# Shaping a minibinder for a putative gamma-glutamylcyclotransferase

The target is a putative gamma-glutamylcyclotransferase: MENKNKLFIYGTLIDPEIQELVWGRKIKGTADILKGYKKSKIKIDGAIYPLIVLSKNGKVEGLVIKVTDDELKKIDKYETDSYKRIEVDLESRKSAWVYVKNY

The starting design is an 84-residue minibinder: SRRRAELRRLLRELIEAAIRETPLSPEQIRKLRRFERKLFYPFYYGPFIALYRFLKKNGAGEEPRELFRRAFALRMDIDYDDNQ

Predicted complex (target, then binder):
């Protein structure tokens, strides 16, 4: 409940209704940018999912949200083994977690 | 397992309620029935998100939306227990 983890989101978790389904509450985020990546997509069973990939001159617009340790565990489950989280520095100089494709 | 059988039953109930309560074309009904198979895939929640958005876009009533929330929660519980 305390120790809020910063998470940079850029895909389905931006939708507050998806947030409520995954961890039970809606969180307003703060706009931010992740440099060195660009948005891409992957097709799984006929559906398209956003992801980010390394790109020297790229940038990804998204939101920073603060989540508890328990909420972060639920997000790990939602992202499954298909994504892993890494820690990055954002354009605002905040450190945050971000989910990237787990190859 | 008992929880996976409950999930299958809940998803069937959801699909039938949606067909009953939502004005869908035959093509949309075929698409909706294919979701049942995809929702048992363990690797991604994408099919659940796609179904949620489909129901919302097509004006699904309260019954299919409540059944969806129950199915999603049950799937999360099954996956959580497997990670303990």
């Amino acid at each position: 409940m305390e120790n809020k983890n910063k998470l940079f989101i850029y895909g389905t978790l931006i939708d507050p209704e998806i947030q409520e389904l995954v961890w039970g509450r809606k969180i307003k985020g703060t706009a931010d940018i992740l440099k060195g990546y660009k948005k891409s997509k992957i097709k799984i069973d006929g559906a398209i999912y956003p992801l980010i990939v390394l790109s020297k001159n790229g940038k990804v617009e998204g939101l920073v949200i603060k989540v508890t340790d328990d909420e972060l565990k639920k997000i790990d489950k939602y992202e499954t083994d298909s994504y892993k989280r890494i820690e990055v520095d954002l354009e605002s100089r905040k450190s945050a977690w971000v989910y990237v494709k787990n190859y | 397992s008992r929880r996976r059988a409950e999930l299958r039953r809940l998803l069937r109930e959801l699909i039938e309620a949606a067909i009953r309560e939502t004005p869908l074309s035959p093509e949309q009904i075929r698409k909706l029935r294919r979701f049942e198979r995809k929702l048992f895939y363990p690797f991604y929640y994408g099919p659940f998100i796609a179904l949620y958005r489909f129901l919302k876009k097509n004006g699904a009533g309260e019954e299919p939306r409540e059944l969806f929330r129950r199915a999603f929660a049950l799937r999360m519980d099954i996956d959580y227990d497997d990670n303990q």

On the target, helices supply the nonpolar Ile18, Leu21 and Val22, along with Thr12, Glu17, Lys74, Lys77 and Tyr78. Strands add Ala47 and Tyr49, and loops complete the site with Asp15, Asp45, Gly46 and Thr80.

Every structure and effect on binding here is computed, not measured, and reflects a structure prediction model's view of the interface. Each candidate makes one or two swaps in the baseline, the best binder so far.

## The binder's aromatic face and its surroundings

What happens when binder Tyr45 goes to His and Arg69 to Ile? Tyr45 rests against target Tyr78 and Thr80, while Arg69 only grazes target Leu21. The candidate scores below the baseline and cannot be placed reliably on the target. A smaller, more polar ring may suit position 45 less well, though either swap could be responsible.

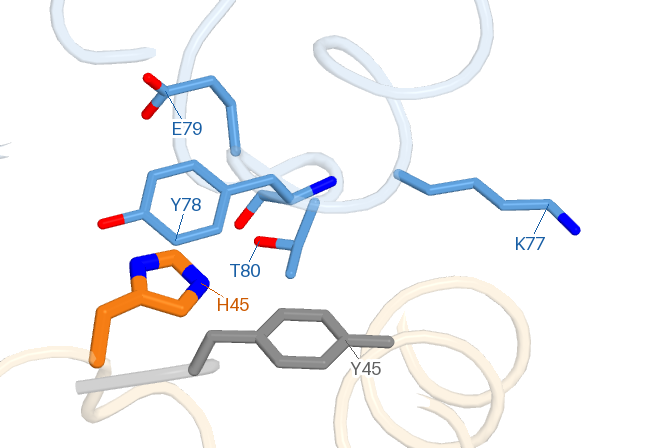
Binder Tyr45 (gray) to His (orange), with target Lys77, Tyr78, Glu79 and Thr80 in blue. Only one of the repeated predictions is pictured each time, with dashes for its possible hydrogen bonds; some don't hold up in repeat predictions, and the text doesn't count them.

How about Phe72 to Tyr with Tyr80 to Thr? Binder Phe72 nestles among target Leu21, Val22 and Tyr78, and binder Tyr80 leans on target Lys77 from a loop. This pair scores far below the baseline, with no dependable model of the complex. Adding a hydroxyl among nonpolar groups and removing a ring from beside a lysine could both be costly.

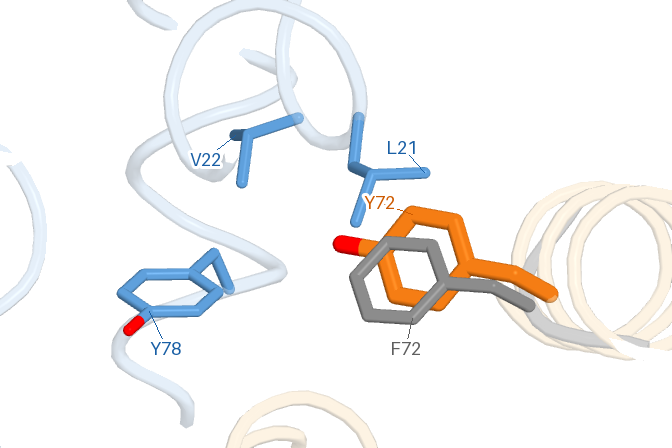
Binder Phe72 to Tyr, beside target Leu21, Val22 and Tyr78.

What comes of Tyr52 to Arg plus Arg69 to Leu? Tyr52, on binder helix 3, covers target Glu17, Ile18 and Leu21 and hydrogen-bonds to that glutamate; binder Arg69 skims the same leucine. The score falls far below the baseline, and the binding geometry becomes uncertain. Arginine might pair with the glutamate, but it probably makes a poor substitute for a ring over nonpolar side chains.

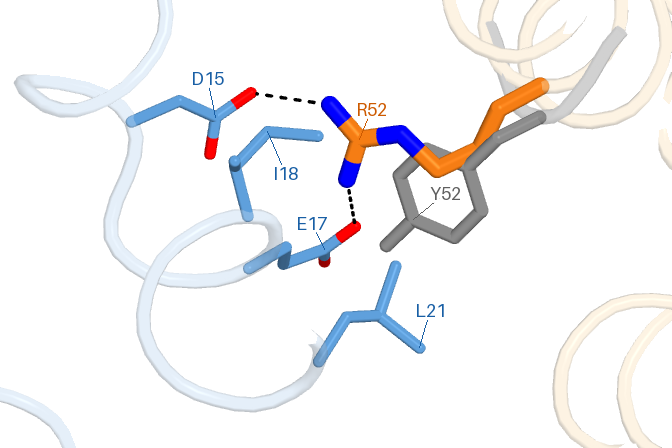
Binder Tyr52 to Arg, with target Asp15, Glu17, Ile18 and Leu21.

What does Tyr41 to Leu do? This tyrosine, on binder helix 2, only brushes target Asp45. The candidate scores below the baseline and has no trustworthy placement. So faint a contact does not explain the drop.

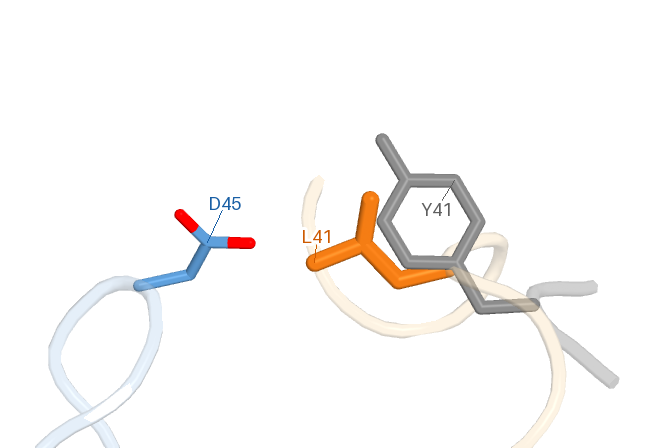
Binder Tyr41 to Leu, near target Asp45.

How does Phe72 to Tyr fare alone? The original ring reaches from binder helix 4 to target Leu21, Val22 and Tyr78. The swap scores below the baseline, leaving the complex poorly defined. The likely cost is burying a hydroxyl without a hydrogen-bond partner. The earlier pair fell further, which suggests that Tyr80 to Thr added harm there.

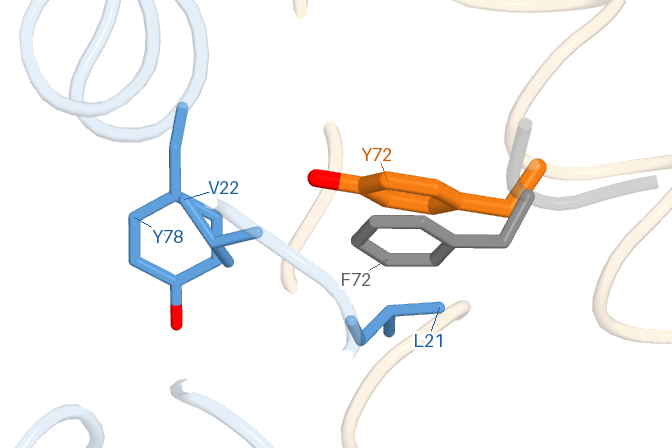
Binder Phe72 to Tyr, among target Leu21, Val22 and Tyr78.

What if Tyr52 goes to Phe and Asp79 to Ala? Binder Tyr52 hydrogen-bonds to target Glu17 and lies across target Ile18 and Leu21, whereas Asp79, in a binder loop, has no lasting partner. The candidate scores above the baseline, and both swaps carry forward.

Binder Phe52 keeps the packing without the hydrogen bond, and Ala79 just reaches target Lys77 and Thr80. Elsewhere, binder Tyr45 trades target Thr80 for Thr12 and Tyr49, and binder Arg75 hydrogen-bonds to the backbone of target Tyr78. The ring at 52 seems to matter more than its hydroxyl, although the gain cannot be assigned to either swap.

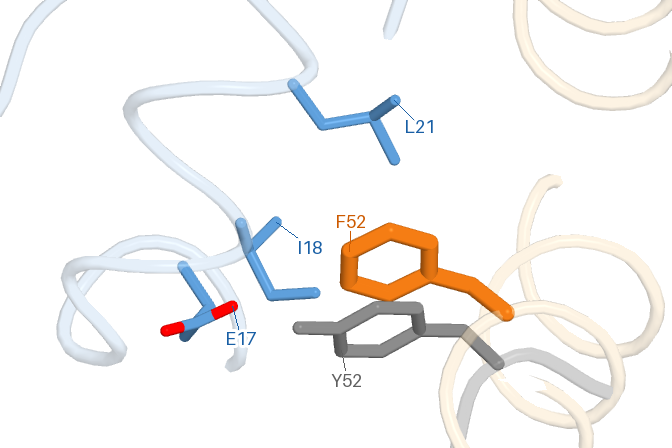
Binder Tyr52 to Phe, with target Glu17, Ile18 and Leu21.

## Helix 3 and the loop leading into it

Where do Ile49 to Met and Asn83 to Met lead? Binder Ile49 sits against target Ile18 and Tyr78, and Asn83, in the binder's tail, meets target Asp81. Together they score far below the baseline, and no convincing arrangement emerges. Flexible methionine may fit position 49 less snugly than branched isoleucine, but the tail swap could contribute too.

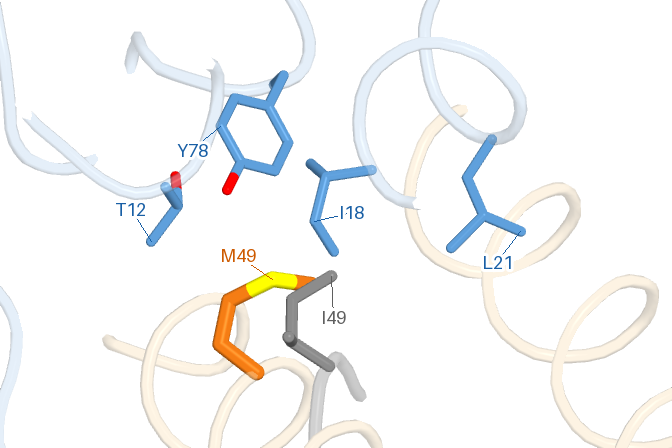
Binder Ile49 to Met, amid target Thr12, Ile18, Leu21 and Tyr78.

What is the effect of Pro47 to Thr with Phe52 to Lys? Binder Pro47 lightly meets target Tyr49, while Phe52 spans target Glu17, Ile18 and Leu21. The result is a score far below the baseline, with the binder's position in doubt. As with arginine, a positive charge at 52 appears not to make up for the ring, though neither was tried alone.

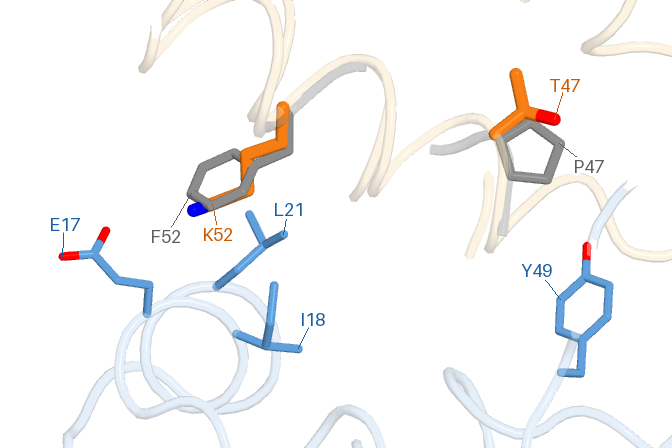
Binder Phe52 to Lys and Pro47 to Thr, overlaid on the earlier design's pose, with target Glu17, Ile18, Leu21 and Tyr49.

And Tyr45 to Phe? In the baseline, this binder tyrosine contacts target Thr12, Tyr49 and Tyr78. The candidate scores above the baseline and replaces it.

The new ring lies against target Tyr78 and Thr80, and binder Met76 shifts from target Lys77 to Tyr78. Hydrogen bonds disappear between the binder's Gly46 backbone and target Tyr49, and between binder Arg75 and the target's Tyr78 backbone. This lone swap earns the credit, plausibly because the ring settles more easily with no hydroxyl to accommodate.

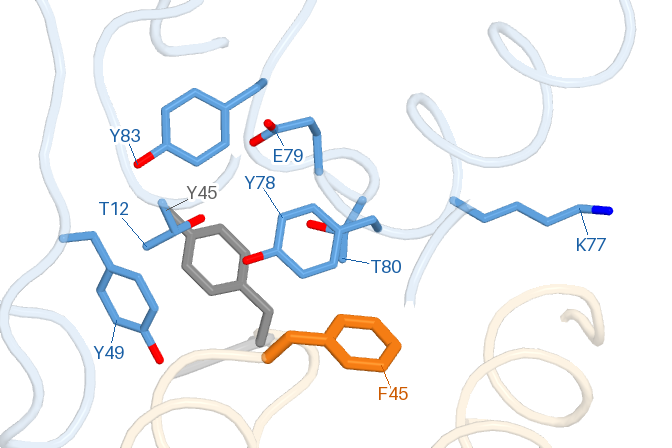
Binder Tyr45 to Phe, with target residues including Thr12, Tyr49, Tyr78 and Thr80.

What about Phe52 to Leu alongside Phe68 to Lys? Both binder rings touch target Leu21, and Phe52 also covers target Glu17 and Ile18. This candidate lands far below the baseline, without a reliable bound structure. Shrinking one side chain and charging the other probably strips nonpolar cover from target Leu21.

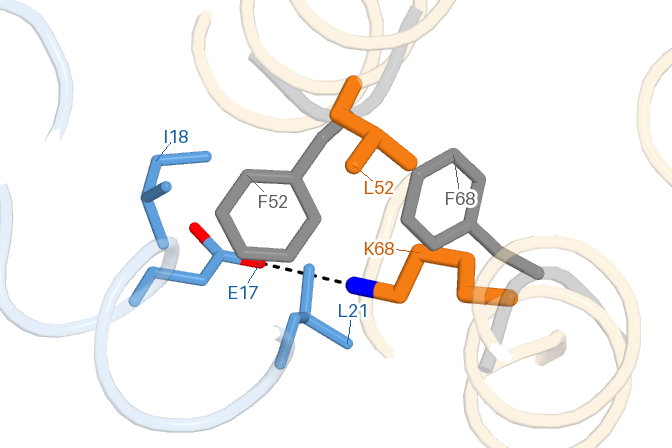
Binder Phe52 to Leu and Phe68 to Lys, around target Glu17, Ile18 and Leu21.

How does the design respond to Tyr44 to Asp and Asn83 to Asp? Tyr44, in a binder loop, rests on target Ile44, Tyr49 and Ser82; binder Asn83 by now has no regular contact. The pair scores above the baseline, so both swaps stay.

Binder Asp44 touches target Tyr49 and hydrogen-bonds to it, while Asp83 stays free. Binder Arg53 loses its salt bridge to target Asp15, and binder Lys56 stops packing against target Glu17. A carboxylate is a good acceptor for a tyrosine hydroxyl, which may explain the gain, though the swaps are not separated.

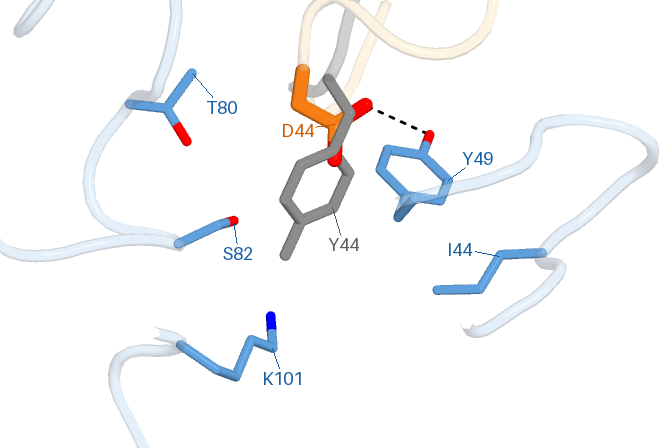
Binder Tyr44 to Asp, with target Ile44, Tyr49, Thr80, Ser82 and Lys101.

What follows from Phe45 to Met and Ile49 to Ala? Both binder residues press on target Tyr78, with Phe45 also reaching target Thr80 and Ile49 target Ile18. The score drops far below the baseline.

Met45 still meets target Tyr78, but Ala49 leaves it, touching target Thr12 and Ile18. Binder Phe43 gains contacts with target Ile44 and Tyr49, while binder Asp44 loses its hydrogen bond and Met76 parts from target Lys74. Thinner packing around the target's Tyr78 is a likely cause.

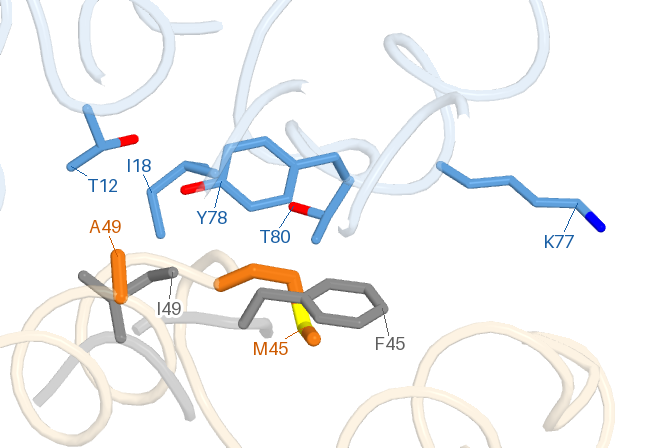
Binder Ile49 to Ala and Phe45 to Met, with target Thr12, Ile18, Lys77, Tyr78 and Thr80.

How does Pro47 to Val compare? This proline, early in binder helix 3, makes glancing contact with target Ala47 and Tyr49. Valine scores below the baseline. It grazes the same residues, so the contacts offer no explanation; perhaps proline's constrained backbone helps shape this end of the helix.

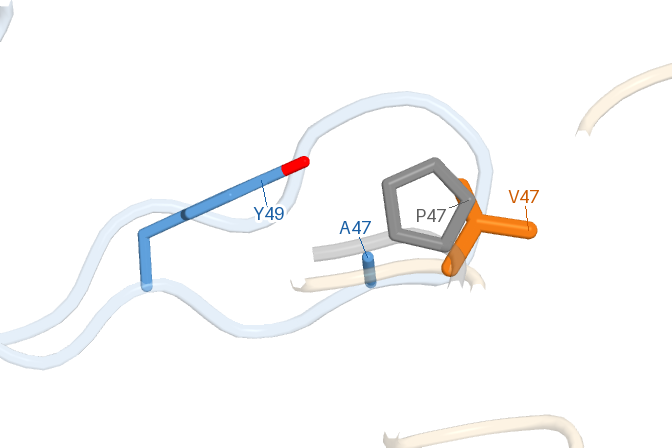
Binder Pro47 to Val, next to target Ala47 and Tyr49.

What do Phe45 to Ser and Ile49 to Glu bring? The existing binder side chains share target Tyr78 and extend to target Thr80 and Ile18, respectively. The candidate scores far below the baseline, and its docking is uncertain. Serine offers little packing surface, and glutamate would probably bring a charge into nonpolar surroundings.

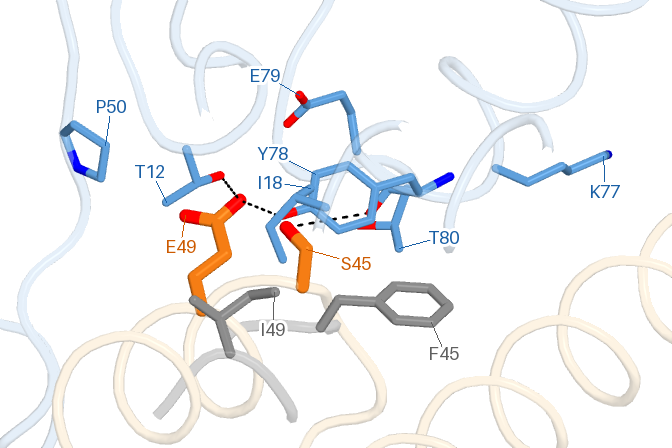
Binder Ile49 to Glu and Phe45 to Ser, with target residues including Ile18, Tyr78 and Thr80.

What if Asp44 goes to Asn and Ile49 to Phe? Binder Asp44 hydrogen-bonds to target Tyr49, and binder Ile49 bridges target Ile18 and Tyr78. These swaps put the score far below the baseline.

Asn44 merely skims target Ile44 and Thr80. Phe49 meets target Thr12 and Ile18 but no longer Tyr78, and binder Phe52 and Phe68 both lose target Leu21. The bulky ring may wedge the surfaces apart, with the missing hydrogen bond possibly adding to the cost.

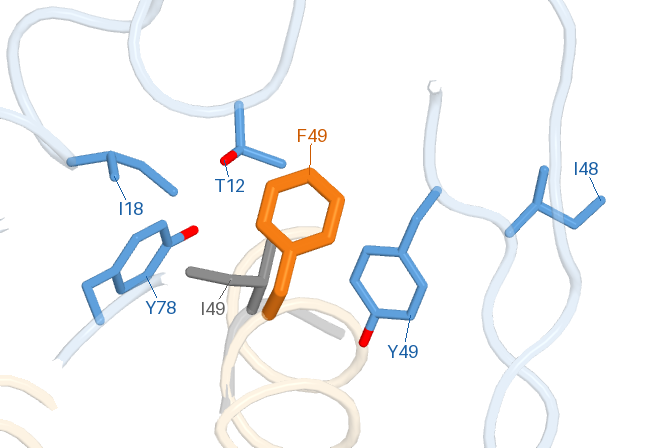
Binder Ile49 to Phe, with target Thr12, Ile18, Ile48, Tyr49 and Tyr78.

How do Phe45 to His and Ala79 to Val turn out? Binder Phe45 lies on target Tyr78 and Thr80, while Ala79 now has no persistent contact. The pair comes in far below the baseline. His45 retains only target Tyr78, Val79 finds no partner, and binder Met76 loses target Lys74. Both candidates carrying His45 lose ground, suggesting a preference for a less polar ring, though each includes another swap.

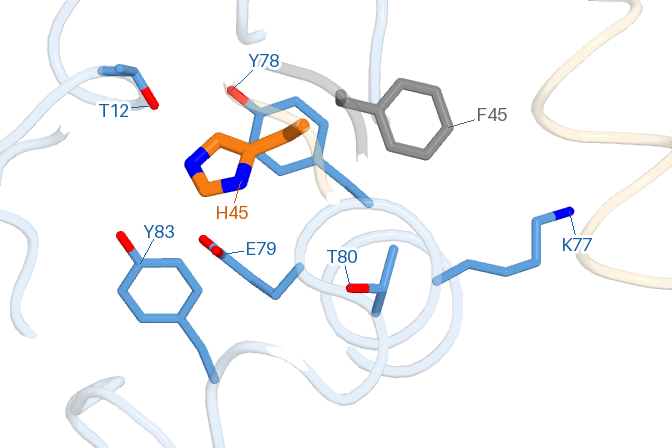
Binder Phe45 to His, with target residues including Thr12, Tyr78 and Thr80.

## The rim of the interface and the helices beyond

What happens with Glu27 to Ala and Arg53 to Tyr? Glu27, on binder helix 2, makes no consistent contact, and binder Arg53 now only brushes target Thr12. The candidate scores above the baseline and takes its place.

Tyr53 hydrogen-bonds to target Asp15 and leans on target Ile18, while binder Phe45 lets go of target Thr80. Tyrosine seems suited to this border, offering a hydroxyl to the acid and a ring to the nonpolar patch. A contribution from Ala27 cannot be excluded.

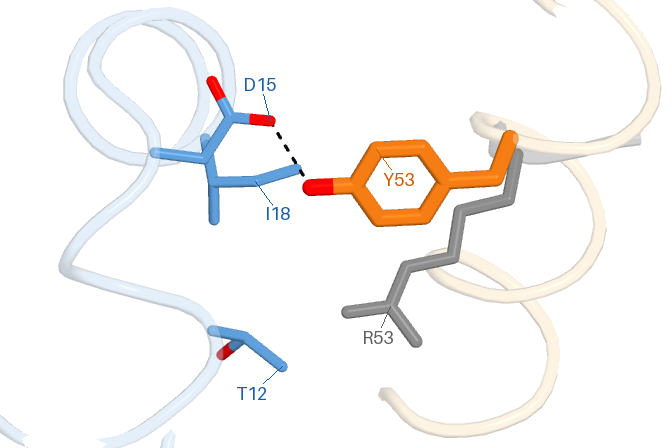
Binder Arg53 to Tyr, near target Thr12, Asp15 and Ile18.

What does Arg3 to Lys do? Arg3 sits on binder helix 1, with no stable contact to the target. The candidate scores about level with the baseline, which is retained. Lysine finds no partner either, and keeping the same charge away from the interface presumably changes little.

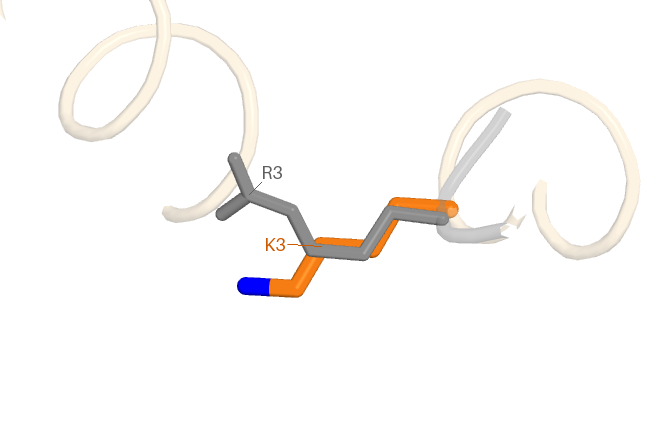
Binder Arg3 to Lys, with no target residue near enough to draw.

How about Ala5 to Arg with Pro47 to Val? Ala5, on binder helix 1, has no regular target partner, and binder Pro47 grazes target Ala47 and Tyr49. The pair scores below the baseline. Val47 keeps those light contacts, the binder's Ala79 backbone gains a hydrogen bond to target Lys77, and binder Arg69 comes off target Leu21. Valine is the likelier cause, since it also lowered the score alone.

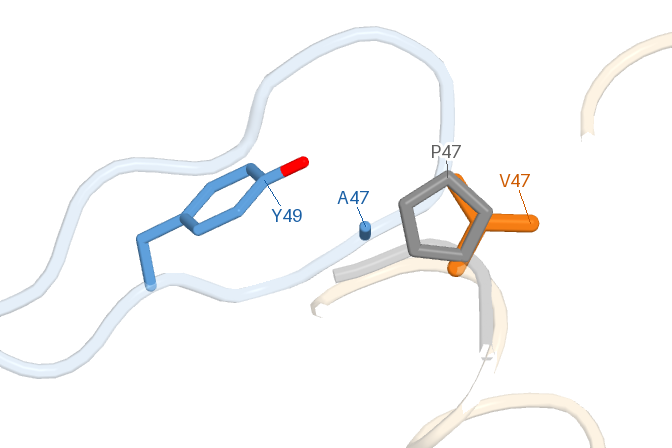
Binder Pro47 to Val, beside target Ala47 and Tyr49.

## The whole interface

The best design overall is: SRRRAELRRLLRELIEAAIRETPLSPAQIRKLRRFERKLFYPFDFGPFIALFYFLKKNGAGEEPRELFRRAFALRMDIAYDDDQ

It carries Glu27 to Ala, Tyr44 to Asp, Tyr45 to Phe, Tyr52 to Phe, Arg53 to Tyr, Asp79 to Ala and Asn83 to Asp. It scores far above the starting design, and its interface is predicted with confidence.

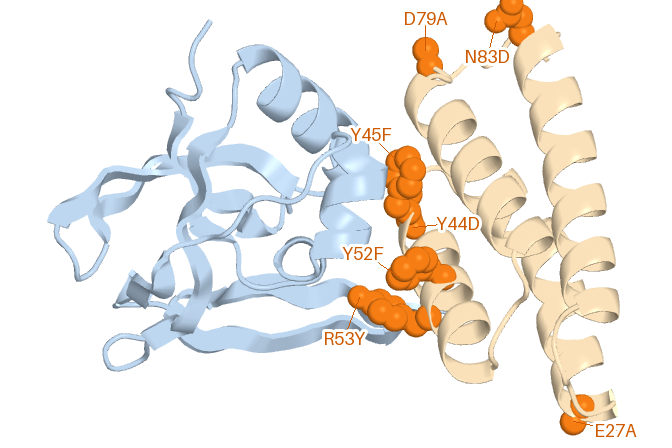
The whole final complex, with the target pale blue, the binder pale orange and side chains that differ from the start as orange spheres.

What does this target want from a binder? The predictions favor a close-fitting nonpolar face over target Ile18, Leu21, Val22 and Tyr78. The binder supplies it through phenylalanines at 45, 52, 68 and 72 and a medium-sized, branched isoleucine at 49, with further packing from Arg69 and Met76.

Around that face, they favor matched polar groups: binder Asp44 with target Tyr49, binder Tyr53 with target Asp15, binder Lys56 with target Glu17, and binder Lys38 with the backbone of target Asp45.

Single swaps argue against ring hydroxyls at binder positions 45 and 72, and for keeping Tyr41 and Pro47 despite their light contacts. Paired swaps suggest, less directly, avoiding charges within the nonpolar face, smaller or more polar residues at 45, loss of the ring at 52, and changes of size or shape at 49.